Client: The target is a DUF7673 domain-containing protein from Pseudomonadota: MTTVATDYDSARAALTRLIPIAMSDTGQSKRVADFLMAWWNGPDLGHFQIADIFGLDVAIANDITTVIGFLGQNDRGAVYIDSLGFAEEMQDIIALWRSPASRPGT

The starting design is a 76-residue minibinder: SDEYKNQIIATIKKFADSGGKMSPEEAAKQVQDIVLKAEKEGKLSKKFALIAKYLAKLILEGVDPKIVKEFLKAIQ

Here is the predicted structure of the unmutated complex.
């Protein structure tokens, strides 16, 4: 059985496209940001509901699938977005979506 | 105002349409300089400043100009 080898370059390319979407101001932006934050630190940053995929353009959903495929088939242990070269961008996304000014009031 | 946003968009489009004639280093520097000036004057939204800095990073890393152009189109 030939599994699809994890492809670092394909995962990075998918992330390159996902990151600016997560920084944008659309309903799809929230879903992509939720995915990245749940991957990075679900306990502190929240969860990504799998059904939220249905609210994404196919191209965006495919990029998420590519990242998940890489994570699930990577034989070198856990991989996070910072080791893929986007540490600064992850912190920026957190600041955009989880700052006190961005959160709903209690 | 949209003045700095439009300058940044125009600079990135010029790079993406240059067919390789505009160096990535020159394009990234121009974007970074406009962002810095706009931030100093308080005339660029935080979100757009982060996106512009990210696009400058992609340009310096040699990401395909067509991808940069597609991203820029999607966020306008």
């Amino acid at each position: 059985m030939t599994t699809v080898a994890t492809d670092y370059d394909s995962a990075r390319a998918a992330l390159t496209r996902l990151i600016p979407i997560a920084m944008s101001d659309t309903g799809q932006s929230k879903r992509v940001a939720d995915f990245l934050m749940a991957w990075w630190n679900g306990p502190d940053l929240g969860h990504f509901q799998i059904a939220d995929i249905f609210g994404l353009d196919v191209a965006i959903a495919n990029d998420i699938t590519t990242v998940i495929g890489f994570l699930g088939q990577n034989d070198r242990g856990a991989v996070y977005i910072d080791s893929l070269g986007f540490a600064e961008e992850m912190q920026d996304i957190i600041a955009l979506w989880r700052s006190p000014a961005s959160r709903p009031g209690t | 105002s949209d003045e700095y946003k439009n300058q940044i968009i125009a600079t990135i489009k010029k790079f993406a349409d240059s067919g390789g004639k505009m160096s990535p280093e020159e394009a990234a520097k121009q974007v970074q300089d406009i962002v810095l000036k706009a931030e100093k004057e308080g005339k660029l939204s935080k979100k757009f400043a982060l996106i512009a800095k990210y696009l400058a990073k992609l340009i310096l890393e040699g990401v395909d100009p067509k991808i940069v152009k597609e991203f820029l189109k999607a966020i306008q």

Where do they meet?

Consultant: At a patch of helices and loops on the target, where I19, P20, M23, F86 and L96 offer nonpolar surface alongside the charged R12, D25, D92 and E89. The binder lays its third helix on this patch, with some support from its fourth. Every structure and every shift in binding discussed here is a prediction, not a measurement.

Client: Taking that design as the parent sequence, is K47L harmful or helpful to the complex?

Consultant: Harmful, by prediction. In helix 3, the binder's K47 forms a salt bridge with target D25 and rests against L96. The mutant cannot be placed reliably on the target, so its contacts are unknown, but leucine has no polar group to offer that aspartate.

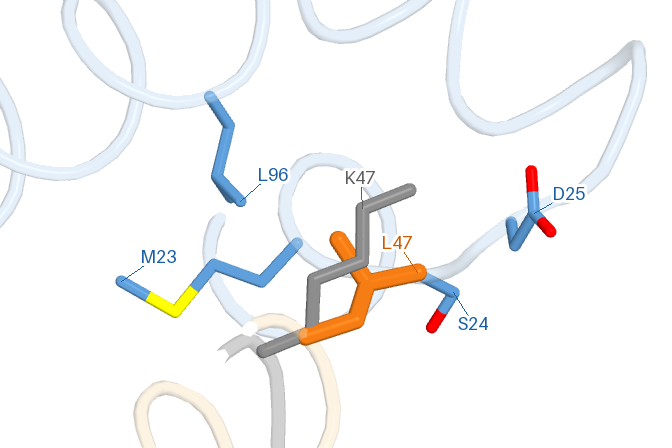
K47L beside target M23, S24, D25 and L96, with the old side chain gray, the new one orange and target residues blue. The close-ups each come from a single predicted structure, whose polar contacts are dashed; the text follows the consensus of the predictions, so the two can differ.

Client: What happens to binding in the mutant with Y54N and L58R?

Consultant: It is predicted to go down. The binder's Y54 covers target I19, P20, F86 and E89 and hydrogen-bonds to the backbone of T16, a residue that binder L58 also touches. No dependable bound structure emerges. A small amide and a charge may suit this surface poorly, though their effects cannot be separated.

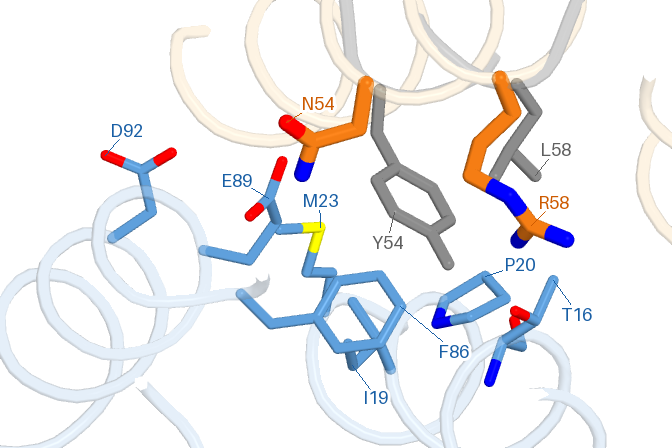
Y54N and L58R laid onto the parent's pose, near target T16, I19, P20, F86 and E89.

Client: Do K47R and Y54I make this a better binder?

Consultant: No, a worse one is expected, and the way it would sit is uncertain. Arginine keeps the positive charge that pairs with target D25, while isoleucine gives up the broad ring lying over target I19, P20 and F86. Either change could be responsible.

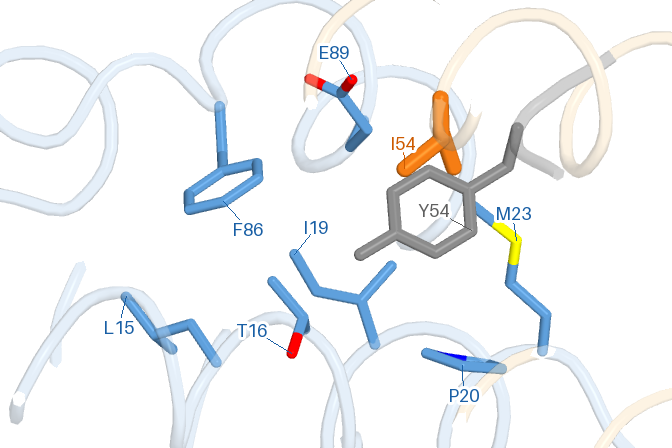
Y54I among target T16, I19, P20, M23, F86 and E89.

Client: How would you characterise the impact of K57N and E61D on the bound state?

Consultant: The modelled bound state is destabilised. Binder K57 pairs with target E89 and hydrogen-bonds to the G85 backbone, while binder E61 pairs with target R12. Both replacements are shorter, and asparagine is uncharged, so those links may be out of reach. There is no trustworthy pose to confirm that, and the starting design remains the parent sequence.

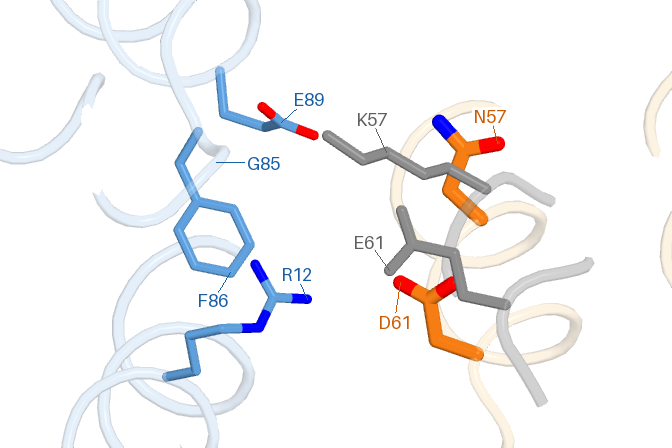
K57N and E61D with target R12, G85, F86 and E89.

Client: Say we put K47H and Y54F into the binder. Gain, loss, or no real change?

Consultant: A large predicted gain, and both changes enter the parent sequence. Binder H47 trades the salt bridge for hydrogen bonds to the backbone of target M23 and S24, nestling against them, D25 and L96. Binder F54 loses the hydrogen bond to target T16, but packs against it as well as I19, P20, F86 and E89. The binder's L50 also reaches target M23, and its I51 reaches target P20. The helix seems to seat more snugly, although neither change can take the credit alone.

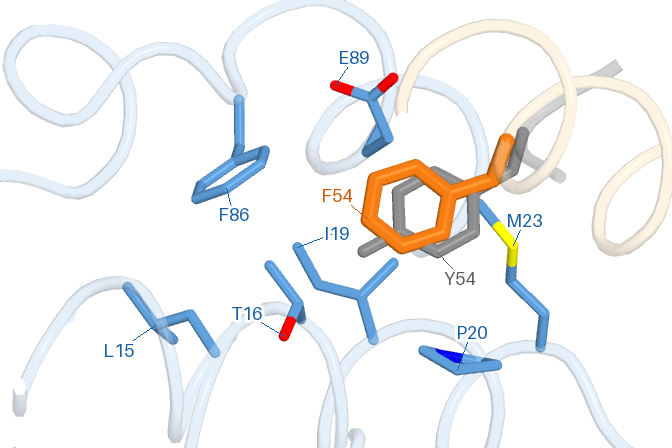
Y54F among target T16, I19, P20, M23, F86 and E89.

Client: Does F71L disrupt the binder's association with the target?

Consultant: No, association is predicted to improve, so L71 is carried forward. From helix 4, the phenylalanine touches target P20, whereas the leucine lies against T16 and R17. The smaller, branched side chain may fit that stretch of target helix more comfortably.

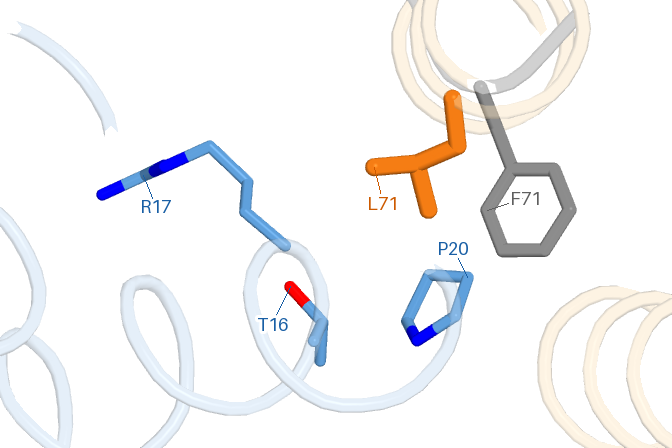
F71L beside target T16, R17 and P20.

Client: Is K46Q together with L58G harmful or helpful?

Consultant: Harmful, in the prediction. Binder position 46, in helix 3, touches target L96 either way, but G58 loses leucine's contact with target T16. Binder K57 also loses its hydrogen bond to target G85 and its packing against E89, and binder E61 parts from target R12. Glycine may loosen this end of the helix, but its effect is not isolated.

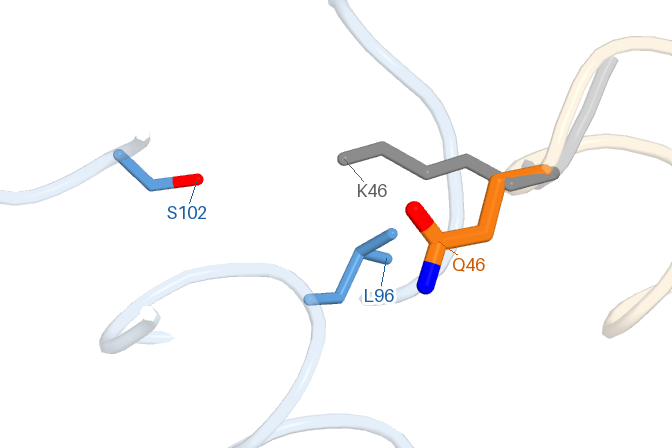
K46Q near target L96 and S102.

Client: What happens to binding in the F54A mutant?

Consultant: It is expected to fall sharply. The ring spans target T16, I19, P20, F86 and E89, while alanine reaches only M23. The binder's L50, I51 and L71 lose their respective contacts with target M23, P20 and T16, although its I67 picks up target R17. Removing the ring probably leaves the centre of the interface underfilled and unsettles the surrounding packing.

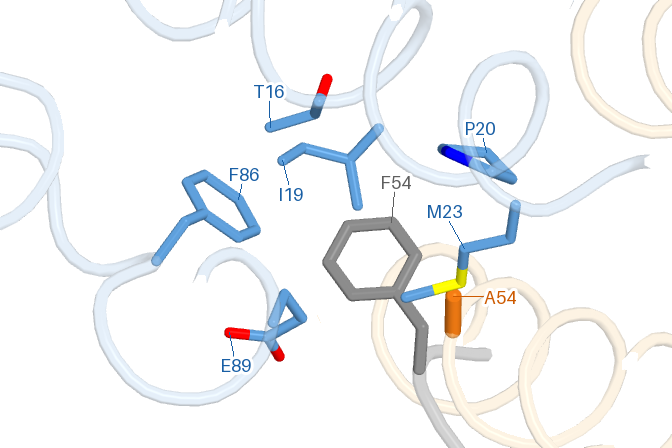
F54A with target T16, I19, P20, M23, F86 and E89.

Client: Do K57Y and I75Y make it a better binder?

Consultant: No, a far worse one, as computed. Binder Y57 keeps the hydrogen bond to target G85 and leans on F86 and E89, but cannot form lysine's salt bridge. In helix 4, Y75 retains isoleucine's contact with target P20 and adds hydrogen bonds to the P20 and I21 backbone. Elsewhere, target M23 gains binder F54 but loses binder H47, and the binder's I51 and E61 let go of target S24 and R12. Lost charge pairing or added bulk may outweigh the new bonds.

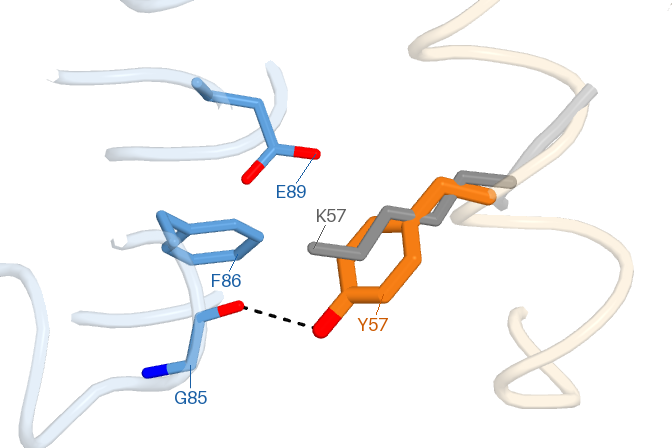
K57Y beside target G85, F86 and E89.

Client: What is the impact of K46Y and K57G on the bound state?

Consultant: It is strongly destabilised in the model. Binder Y46 meets target L96 just as lysine does, and binder F54 adds target M23. G57, however, has no lasting contact, so the links to target G85 and E89 disappear. That loss, with glycine's weak tendency to form helices, is a plausible cause, though the tyrosine may contribute.

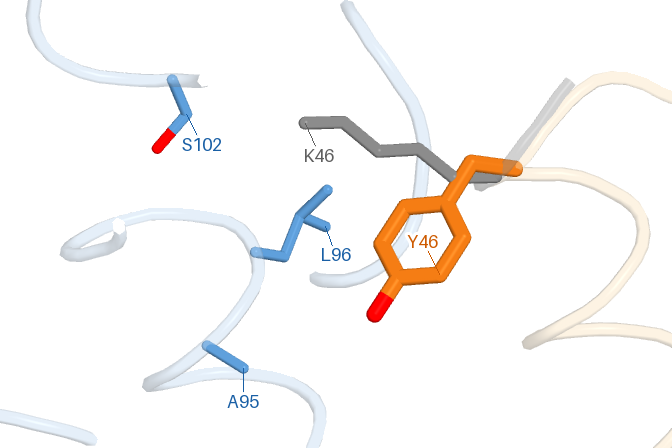
K46Y near target A95, L96 and S102.

Client: Suppose we introduce K46L alone. Gain, loss, or no real change?

Consultant: No real change is predicted, and the parent sequence keeps K46. Both side chains rest on target L96, which suggests that this contact needs only some hydrocarbon and that the charge matters little.

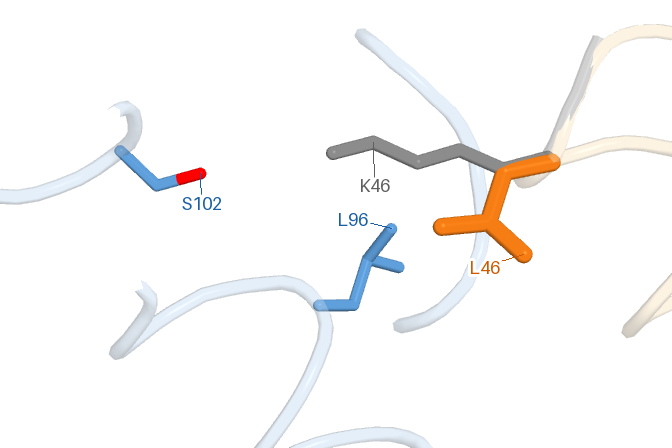
K46L near target L96 and S102.

Client: Do L50A and I75A disrupt the association?

Consultant: No, the computed association is promoted, and both join the parent sequence. In helix 3, A50 keeps target M23 while giving up D92 and L96. Binder A75 stays against target P20, and its backbone now hydrogen-bonds to target S24. The binder's H47, F54 and L71 gain target W97, M23 and P20 respectively, although its I51 leaves P20 and its E61 leaves R12. Smaller side chains may let both helices settle closer, but the benefit belongs to the pair.

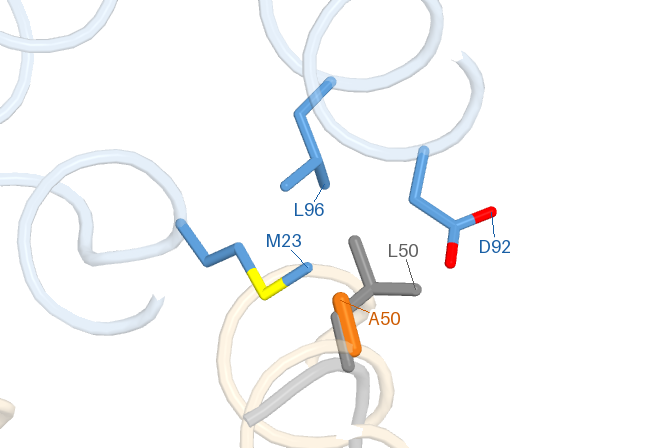
L50A with target M23, D92 and L96.

Client: Is F54L harmful or helpful to the complex?

Consultant: The prediction says harmful. Leucine preserves the ring's contacts with target I19, P20, M23, F86 and E89 but misses T16, while binder E61 regains its salt bridge to target R12. Being hydrophobic is apparently not enough here; the ring's breadth and flatness probably matter too.

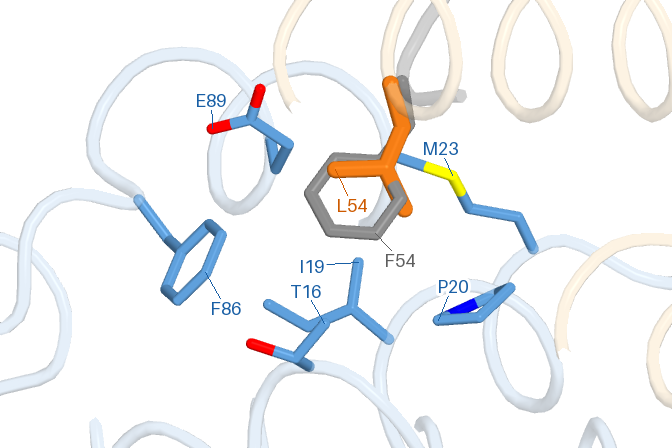
F54L among target T16, I19, P20, M23, F86 and E89.

Client: What happens to binding with K46I and A75M?

Consultant: It is predicted to drop steeply. Binder I46 still touches target L96, but M75 holds neither alanine's packing against target P20 nor its backbone bond to target S24. P20 also exchanges binder L71 for binder I51. Methionine may be too long for helix 4 to sit closely, though a cost from I46 cannot be excluded.

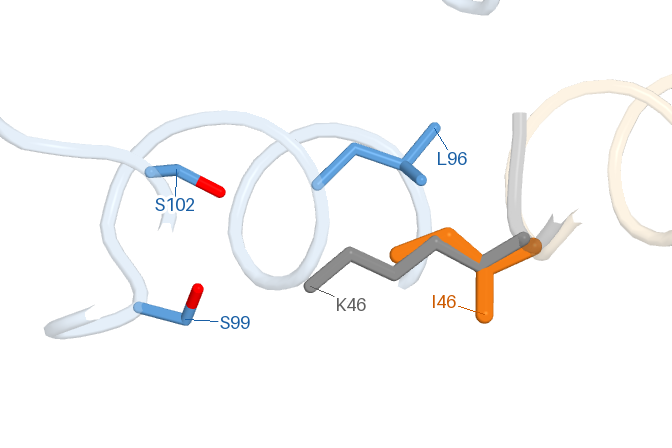
K46I near target L96, S99 and S102.

Client: Do F54I and K57N give us a better binder?

Consultant: No, a much worse one is expected. In the parent sequence, these positions supply the central ring and the links to target G85 and E89. The mutant has no convincing bound arrangement, so I can only infer that losing both ring and charge leaves helix 3 poorly anchored.

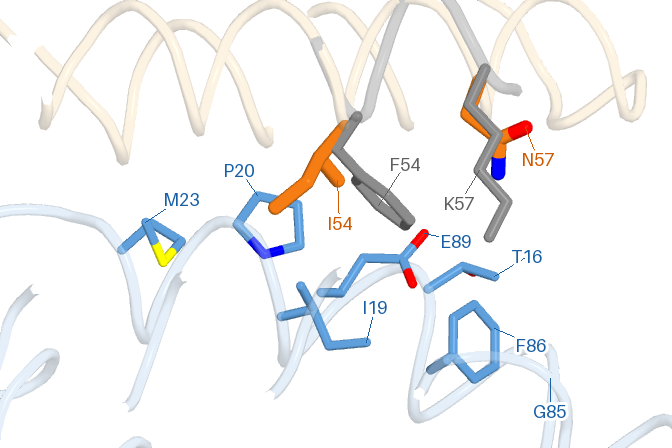
F54I and K57N with target T16, I19, P20, M23, G85, F86 and E89.

Client: How would you characterise the effect of A50E on the bound state?

Consultant: The predicted bound state is greatly destabilised. Alanine touches only target M23, whereas glutamate extends to L96 and D92, placing its negative charge beside the aspartate's. Binder K57 also loses its bond to target G85, and binder L71 slips off target P20. Repulsion is the likely cause, perhaps compounded by size.

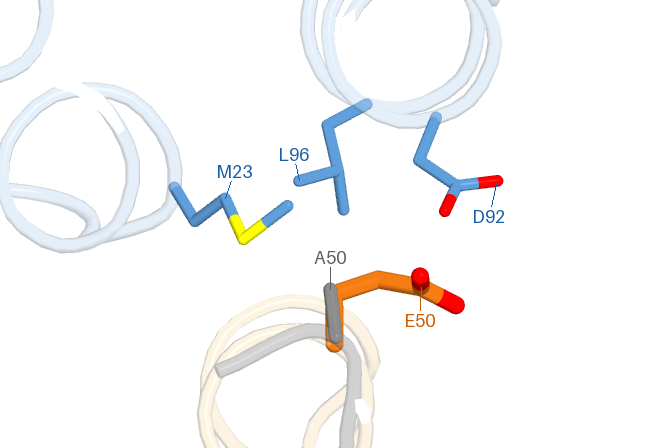
A50E beside target M23, D92 and L96.

Client: Which design comes out best overall?

Consultant: The one carrying K47H, L50A, Y54F, F71L and I75A, which is predicted to bind far better than the start and has a confidently modelled interface: SDEYKNQIIATIKKFADSGGKMSPEEAAKQVQDIVLKAEKEGKLSKHFAAIAKFLAKLILEGVDPKIVKELLKAAQ

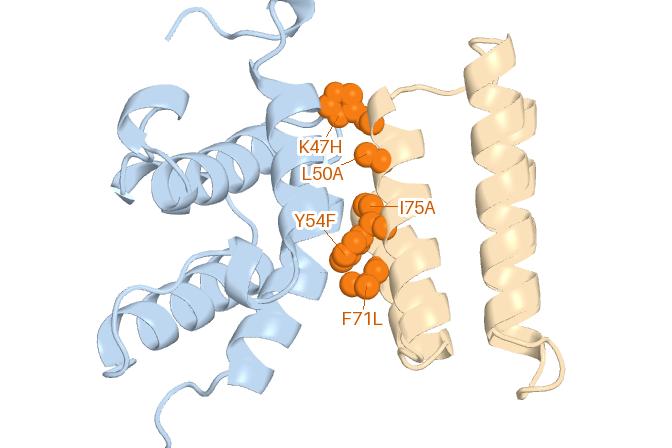
The whole final complex, with the target pale blue, the binder pale orange and side chains that differ from the start as orange spheres.

Client: So what does this target want from a binder?

Consultant: The predictions favor an interface carried by helix 3, with phenylalanine at binder position 54 covering the target patch around I19, P20, M23 and F86. On one side, they favor histidine at 47, bonding to the backbone of target M23 and S24. On the other, they favor lysine at 57, engaging target G85 and E89. Leucines at binder 58 and 71 cover target T16, and alanines at binder 50 and 75 appear to allow a close fit. The preferences at 47, 57, 58 and 75, and for alanine over leucine at 50, rest on paired changes and are less certain.

Binder position 46 tolerates leucine, and the best design does without the salt bridge to target R12. The predictions argue against shrinking the ring at 54, putting leucine at 47, or placing an acid at 50 beside target D92. More tentatively, they discourage glycine at 57 or 58, losing the charge at 57, and bulk at 75.